An arginine in the middle of a run of five basic residues gives this site its character. The target is an NYN domain-containing protein from Gammaproteobacteria, possibly shown here as a single domain, and the binder is a minibinder of 67 residues.

Target sequence: MKTAILIDGAYFIKRFRTLFPEHAADAKRAADLAFRCALLHLRERNKEKHINALYRIFFYDCPPLEKKMHNPISKKCIDFAKSNEAVFRHALHHELRRKRKMALRLGRIGPDVTWGFKPGITERLLKREITIEQLTEDNLIPNFRQKGVDMRIGLDITSIALKETLNKSYAWDKISAACHFR

Starting binder sequence: SRIRFRIERYDDPEGRLETFTFEYEDGFSTIVPLNDPLEPEDFGFRRFSPEDARRFRRFLRRFRRRR

Predicted starting complex, target first:
Amino acid sequence: MKTAILIDGAYFIKRFRTLFPEHAADAKRAADLAFRCALLHLRERNKEKHINALYRIFFYDCPPLEKKMHNPISKKCIDFAKSNEAVFRHALHHELRRKRKMALRLGRIGPDVTWGFKPGITERLLKREITIEQLTEDNLIPNFRQKGVDMRIGLDITSIALKETLNKSYAWDKISAACHFR
Amino acid sequence: SRIRFRIERYDDPEGRLETFTFEYEDGFSTIVPLNDPLEPEDFGFRRFSPEDARRFRRFLRRFRRRR
């Protein structure tokens, strides 16, 4: 029996940064942890009756936003390709390429990138806790779609399940996800 | 849809890294380290069309000769 471990990259990064806020920009540590968590999951399952060989670890993510944009309040030009998040994500994906038995599966950023409010700002405006004149550039965040990632994870799990009897992908509250196939 | 194949090489302090990438027409891609054997499931657990399978086999033959 072979095991494919499927990792929701965005969820993993969110959990990693919550658990290790002091390492939130440490791409090598994040990649190492993703790899080790997957191997730990495989070991726990091998304590059962079934001997599971690792087929591969699939890390599903998206390239970072790299567009140049102008903030509609400050009018500043921001090159998101040079942002801390872009630097982190590119470094993470590079480190993941170095891991044995790991494959990186990447979606893409949708073409429609707009400005939106950070979480909570819409509610504060509607409650009149702040006014439009009180908004600053820091209240805004790029709003975009990550195309292909969530759908591809679901399609892959379904394809594996239809082919053989397999376990499902798991959320990172258990640190890893696994699907088995023949 | 038409799958594109490429091999990328990275030379950095930790050593040479070669990866195999297949990219779908919608821009989704899969990147696999060449230190491990390539398997059909690396293409996303779906069946290749006969045309894509021929293109993949042709690509692999060229890669093996280059090595």
């Amino acid at each position: 029996m072979k095991t494919a471990i499927l990792i929701d990259g965005a969820y993993f990064i969110k959990r990693f940064r919550t658990l290790f806020p002091e390492h939130a920009a440490d791409a090598k540590r994040a990649a190492d942890l993703a790899f080790r968590c997957a191997l730990l999951h495989l070991r726990e399952r091998n304590k059962e009756k079934h001997i599971n060989a690792l087929y591969r670890i699939f890390f599903y993510d998206c390239p970072p936003l790299e567009k140049k944009m102008h903030n509609p309040i400050s009018k500043k030009c921001i090159d998101f390709a040079k942002s801390n998040e872009a630097v982190f994500r590119h470094a993470l994906h590079h480190e993941l390429r170095r891991k044995r038995k790991m494959a990186l599966r990447l979606g893409r950023i949708g073409p429609d990138v707009t400005w939106g409010f950070k979480p909570g700002i819409t509610e504060r405006l509607l409650k009149r806790e702040i006014t439009i004149e009180q908004l600053t550039e820091d209240n805004l965040i790029p709003n975009f779609r990550q195309k292909g990632v969530d759908m591809r994870i679901g399609l892959d799990i379904t394809s594996i399940a239809l082919k053989e009897t397999l376990n499902k992908s798991y959320a990172w509250d258990k640190i890893s996800a696994a699907c088995h196939f023949r | 849809s038409r799958i594109r194949f490429r091999i990328e090489r990275y030379d950095d302090p930790e050593g040479r890294l070669e990866t195999f990438t297949f990219e779908y027409e919608d821009g989704f891609s899969t990147i696999v380290p060449l230190n491990d054997p390539l398997e059909p499931e690396d293409f996303g657990f779906r069946r290749f069309s006969p045309e894509d399978a021929r293109r993949f086999r042709r690509f692999l033959r060229r890669f093996r000769r280059r090595r």

That arginine is R98 of the target, flanked by R97, K99, R100 and K101, with H94 and the acidic E95 just before. Beside this basic stretch runs a target strand, M102 to L106, and further along lies a greasier patch around F58, L155 and I160. What does such a surface ask of a binder? Every structure and every binding outcome below is computed, not measured. The parent is the best design so far, at first the starting one.

## Strand 3 and the loop after it

Problem: The binder's T30 lies on strand 3 and E41 in a loop. What happens with T30Q/E41D?

Solution: The design comes out far behind in the prediction, so the parent stays. In the parent, T30 hydrogen-bonds to the target's R105 and packs against it, while E41 packs on Y55 and F181 and forms a salt bridge with K163. The model cannot place the changed design reliably, so its new contacts are unreadable. The longer Q30 may fit less easily beside R105, but neither change can be blamed alone.

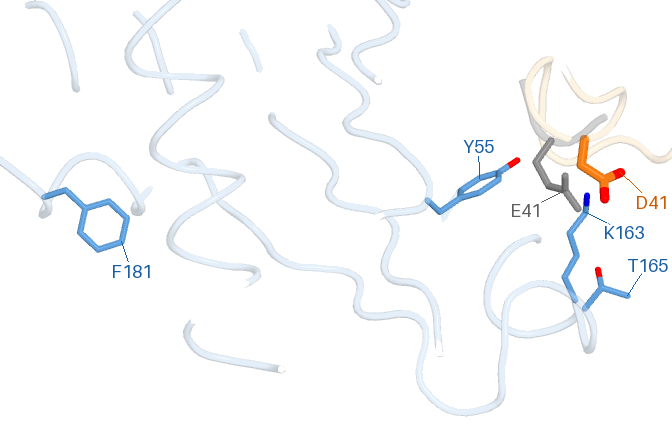
E41D in close-up, with the old side chain gray, the new one orange, and the target's Y55, K163 and F181 in blue. Dashes in these pictures mark polar contacts in a single prediction; some don't hold up in repeat predictions, and the text doesn't count them.

## Two strand positions and a phenylalanine

Problem: S29 and T30 are neighbors on the binder's strand 3, and F45 sits in a loop. Does S29I/T30Q/F45A help?

Solution: It is a poorer predicted binder, and the parent is kept. F45 packs on the target's F58, D156 and I160. S29 pairs with L106 backbone to backbone, and T30 holds R105. The new arrangement is too uncertain to read. A plausible reason is size: A45 has little side chain with which to cover F58 and I160. The three changes remain tangled together.

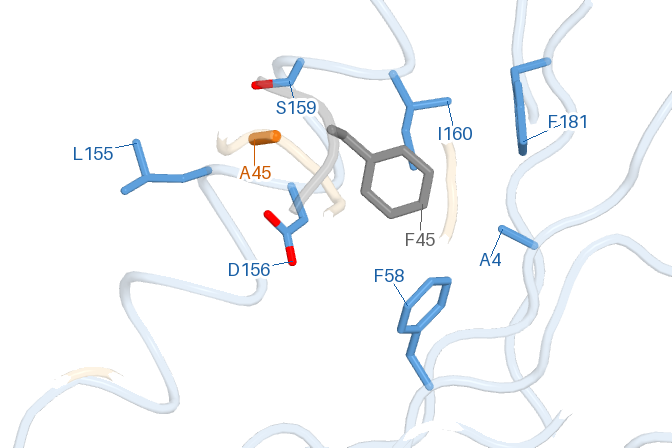
F45A laid onto the earlier design's pose, near the target's F58, D156, S159 and I160.

## A tyrosine and two acids

Problem: Y10 is on the binder's strand 1, with D36 and E39 in a loop. How does Y10H/D36N/E39D fare?

Solution: This design comes out behind in the prediction and is not carried forward. The parent's Y10 packs on H94 and R97, and E39 packs on Y55. D36 does more: it forms a salt bridge with R56, and its side chain hydrogen-bonds to the backbone of K101. No trustworthy pose shows what replaces these. Neutral N36 cannot make a salt bridge with R56, which may be part of the cost.

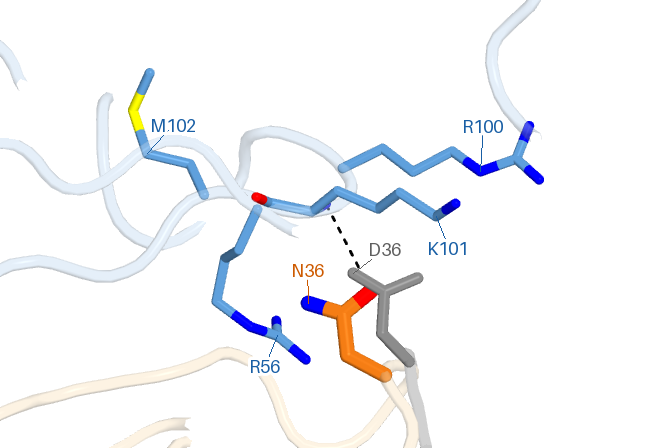
D36N in close-up, with the target's R56, R100 and K101.

## Across strands 2 and 3

Problem: L17 is on the binder's strand 2, and F28 and S29 are on strand 3. What does L17E/F28I/S29W do?

Solution: It is a far poorer predicted binder, and the parent holds. L17 packs on R97 and R98, so E17 puts an acid near two arginines, yet this does not rescue the design. F28 packs on R105, L106, G107, G148 and R152. The likely weakness is that I28, being smaller, covers less of that surface. With the pose unsettled and three changes made at once, this stays a guess.

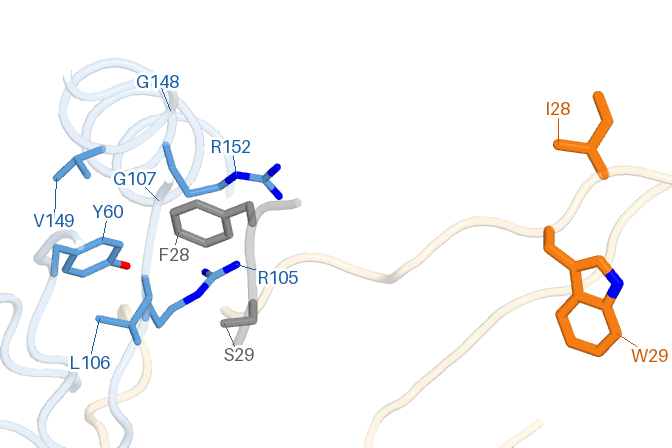
F28I and S29W laid onto the earlier design's pose, beside the target's R105, L106, G107 and R152.

## Charge on the strand

Problem: I31 and P33 belong to the binder's strand 3, and D36 follows in a loop. Is I31E/P33Y/D36E an improvement?

Solution: The prediction puts this design far behind, and the parent remains. I31 packs on R97, L104 and L106 and also pairs with L104 through the backbone. P33 makes only glancing contact, and D36 serves R56 and K101. The model gives no dependable view of the new side chains. Placing the charge of E31 near L104 and L106 is a probable penalty, though the changes at 33 and 36 came with it.

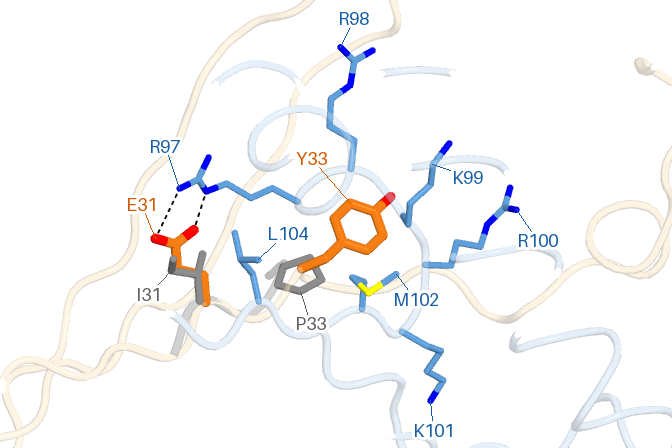
I31E and P33Y in close-up, with the target's R97, R98, R100 and L104.

## Two loop aspartates

Problem: D12 and D26 sit in separate binder loops. Can the design do without them, as D12Q/D26A?

Solution: Far behind is where this one comes out in the prediction, so the parent stands. D12 hydrogen-bonds to H94 and forms a salt bridge with R98. D26 forms another with R152, and its backbone hydrogen-bonds to R108. Again the changed interface cannot be read with confidence. Both changes remove a negative charge that faces a target arginine, which probably hurts, but their shares cannot be separated.

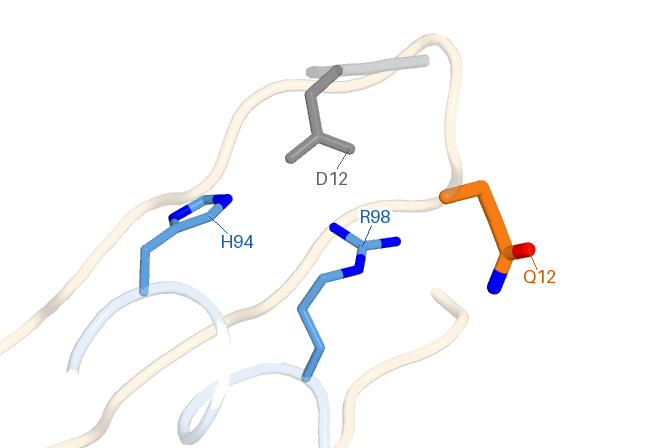
D12Q laid onto the earlier design's pose, next to the target's H94 and R98.

## Arginines toward a basic stretch

Problem: S29 and P33 are on the binder's strand 3, and N35 is in the next loop. The target here is already basic. What comes of S29R/P33R/N35D?

Solution: This is a better predicted binder, and it becomes the new parent. R29 keeps the backbone pairing with L106 and adds packing on it. The side chain of R33 hydrogen-bonds to the backbone of R98 and packs on R98 and R100, despite the like charge of R100. N35 had no steady contact, whereas D35 forms a salt bridge with R100 and a hydrogen bond through its own backbone. Nearby, V32 gains packing on A103 and I31 loses L106. D35's negative charge may offset the crowd of positive ones.

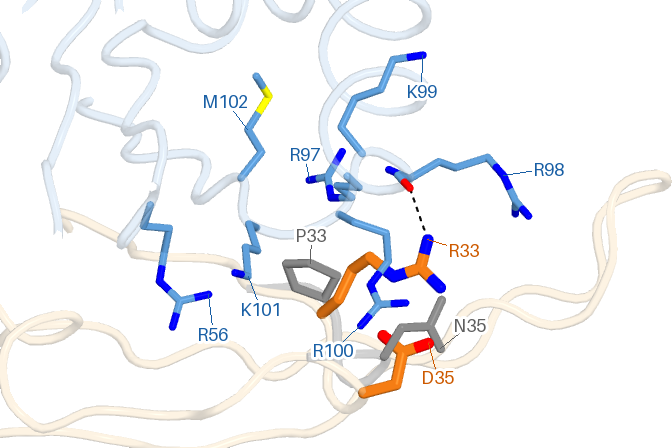
P33R and N35D in close-up, with the target's R98, R100 and K101.

## Strand 1, strand 3 and a loop

Problem: Y10 is on the binder's strand 1, I31 on strand 3 and R46 in a loop. How does Y10E/I31T/R46E do?

Solution: It comes out ahead in the prediction and is the parent from here on. Where Y10 packed on H94, E10 hydrogen-bonds to H94 and forms a salt bridge with R97. T31 keeps its packing on R97 and its backbone pairing with L104, giving up only side-chain packing on L104. R46 had no steady partner, while E46 bridges to R105 and R152. F43 also gains packing on R56, and R47 a hydrogen bond to S159. There are losses: D36 and D42 drop their salt bridges with R56, and D42 its hydrogen bond to Y55. Two new acids among basic target residues plausibly outweigh them.

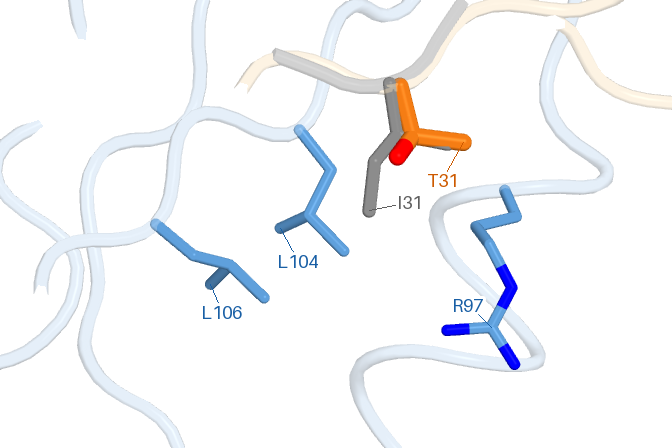
I31T in close-up, with the target's R97, L104 and L106.

## A strand pair

Problem: Y24 is on the binder's strand 2 and V32 on strand 3. What is the effect of Y24Q/V32E?

Solution: The design is a far poorer predicted binder, and the parent is unchanged. Taken alone, the new contacts look attractive: E32 forms a salt bridge with R56 while still packing on A103, and Q24 hydrogen-bonds to R105 in place of packing on R152. But the whole binder shifts. E10 swaps R97 for R98, D12 loses H94, D26 gains R152 and F28 gains V149. One possible cost is the charge of E32 held against small, nonpolar A103.

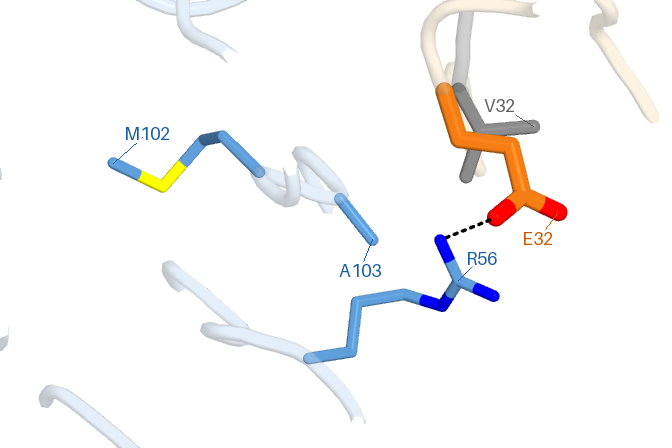
V32E in close-up, with the target's R56, M102 and A103.

## Three arginines

Problem: R29 and R33 are on the binder's strand 3, and R47 is in a loop. Are they replaceable, as R29N/R33Y/R47A?

Solution: Replacing them leaves the design far behind in the prediction, and the parent is retained. N29 keeps the backbone pairing with L106 but loses the packing there and a side-chain hydrogen bond to the backbone of G107. Y33 still packs on R100, yet gives up R98. A47 loses S159. D36 and D42 regain salt bridges with R56, while E10 loses R97, E14 its packing on R98, and D35 its bridge to R100. The simplest inference is that the new side chains cannot replace the arginines' polar reach.

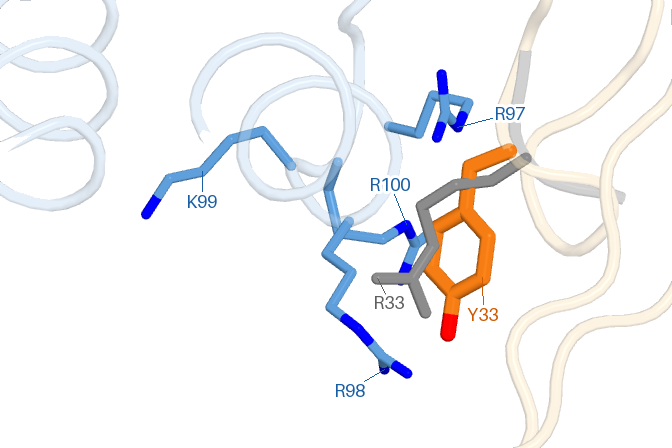
R33Y in close-up, with the target's R98 and R100.

## Lysine, phenylalanine, proline

Problem: R29 is on strand 3 of the binder, and E41 and R47 are in loops. What does R29K/E41F/R47P bring?

Solution: It is a far poorer predicted binder, so the parent carries on. K29 keeps its backbone pairing and packing with L106 but not the hydrogen bond to G107. F41 packs on Y55, F58 and I160, where E41 only grazed Y55. P47 loses S159. Meanwhile F45 no longer packs on F58, and E46 loses R105. Bulky F41 may be displacing F45 from F58, so the added contact need not be a net gain.

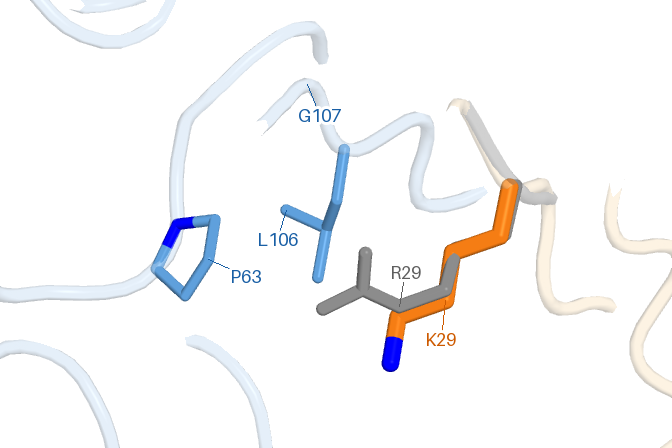
R29K in close-up, with the target's L106 and G107.

## A loop acid and a helix leucine

Problem: E41 is in a binder loop and L60 in helix 1, with no steady target contact. Does E41D/L60V matter?

Solution: Here the design comes out ahead in the prediction and takes over as the parent. Neither D41 nor V60 has a steady target contact. Elsewhere, D42 regains its salt bridge with R56 and F45 adds packing on S159, while D35 loses its salt bridge with R100 and D42 a backbone hydrogen bond to Y55. These mixed changes do not explain the gain, nor do they show which change matters.

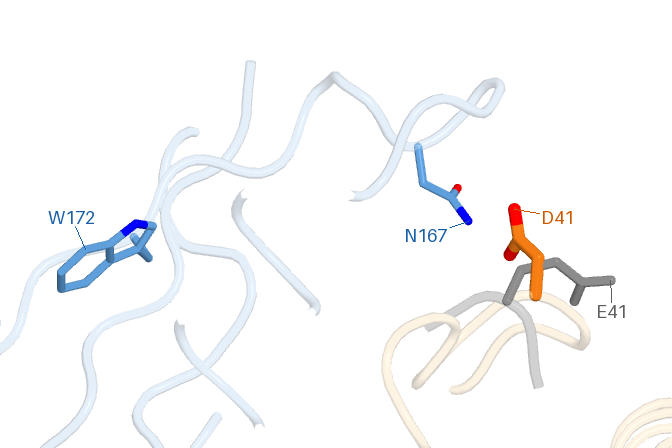
E41D in close-up, with the target's N167 and W172.

## A larger aromatic and two serines

Problem: F28 is on the binder's strand 3, and D42 and F43 are loop neighbors. Is F28W/D42S/F43S worthwhile?

Solution: The design falls far behind in the prediction, and the parent stays. W28 keeps the contacts of F28 with R105, L106, G107 and R152, and adds Y60 and V149. S42, however, loses the salt bridge with R56, and S43 loses its packing on R56 and F58 and its backbone hydrogen bond to Y55. Y24 also loses R152; D26 gains a salt bridge there but drops R108. Uncharged S42 cannot pair ionically with R56, a likely part of the loss.

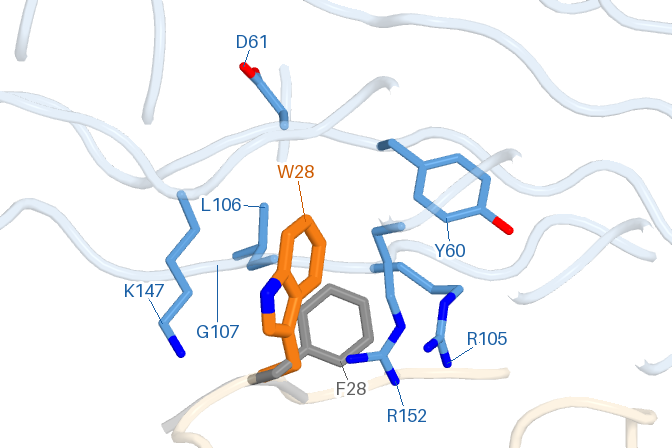
F28W in close-up, with the target's Y60, R105, L106 and R152.

## Strand 1 and the loop by R100

Problem: E10 is on the binder's strand 1 and D35 in the loop after strand 3. What follows from E10G/D35L?

Solution: This too is a far poorer predicted binder, and the parent is kept. E10 holds H94 by a hydrogen bond and R97 by a salt bridge, while the backbone of D35 hydrogen-bonds to R100. The changed design has no reliable pose. Glycine has no side chain to offer H94 or R97, a sensible reason for some of the loss, though L35 may contribute.

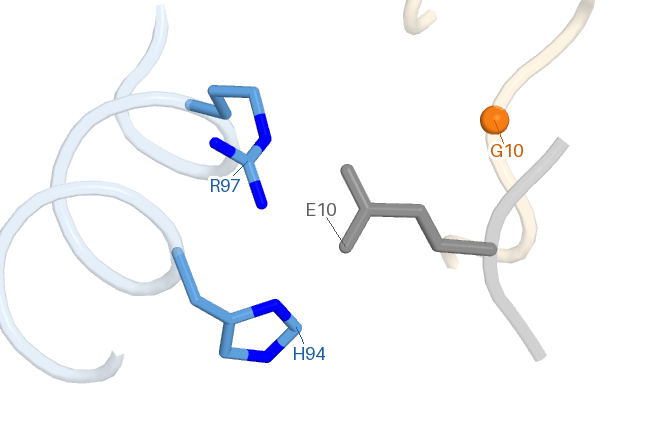
E10G laid onto the earlier design's pose, beside the target's H94 and R97.

## The same sites, other side chains

Problem: E10, R29 and D35 can be varied together. How does E10H/R29F/D35A compare?

Solution: It comes out far behind in the prediction, leaving the parent in place. H10 loses both H94 and R97, and A35 loses R100. F29 keeps the backbone pairing and packing with L106, so its contacts show no fault. D26 gains a salt bridge with R152, D42 a hydrogen bond to Y55, and F45 a backbone one to S159, but E14 loses its backbone bond to R98 and Y24 its bond to R152. Without the negative charge of E10, the binder probably answers R97 less well.

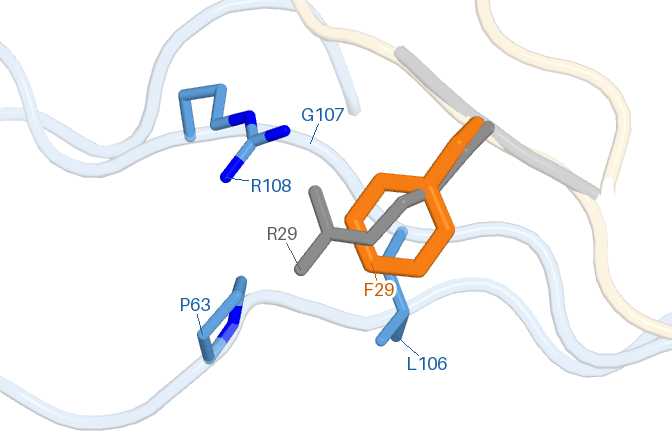
R29F in close-up, with the target's L106, G107 and R108.

## What this target wants

The overall best is the E41D/L60V design, which also carries S29R/P33R/N35D and Y10E/I31T/R46E. It is a far better predicted binder than the starting design.

Final binder sequence: SRIRFRIEREDDPEGRLETFTFEYEDGFRTTVRLDDPLEPDDFGFERFSPEDARRFRRFVRRFRRRR

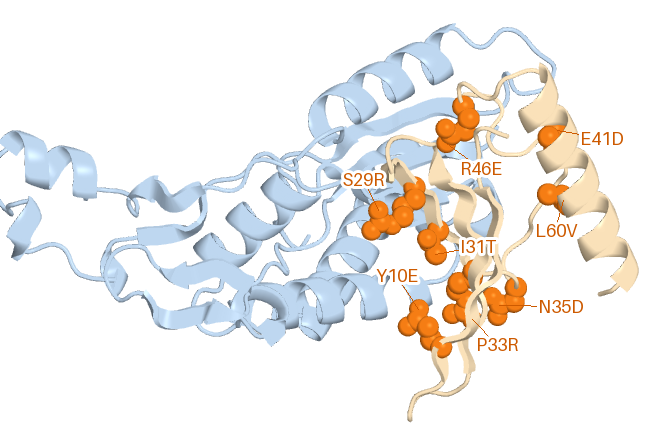
The whole final complex, target pale blue and binder pale orange, with the side chains that differ from the start as orange spheres.

The predictions favor acids placed against the target's basic residues: E10 for H94 and R97, D12 for H94 and R98, D42 for R56, and E46 for R105 and R152. Aspartate also looks preferable at 35 and 36, near R100 and K101. Charge alone is not enough, however, since designs with L17E, I31E or V32E all fall behind.

Strand 3 needs side chains matched to their places. Phenylalanine suits 28, where designs with a smaller isoleucine or a larger tryptophan both do worse. Threonine is favored at 30 and accepted at 31, and valine at 32. Arginine is favored at 29 and 33. At 33 its side chain reaches the backbone of R98, but at 29 the contacts do not fully explain the preference. In the loops, F43 and F45 cover F58, and R47 reaches S159.

What should be avoided, on these predictions, is trimming those aromatics, neutralizing the well-placed acids, or judging a change by its new contacts alone. Nearly all these changes came in groups, so each lesson about a single position is a lead to test, not a settled rule.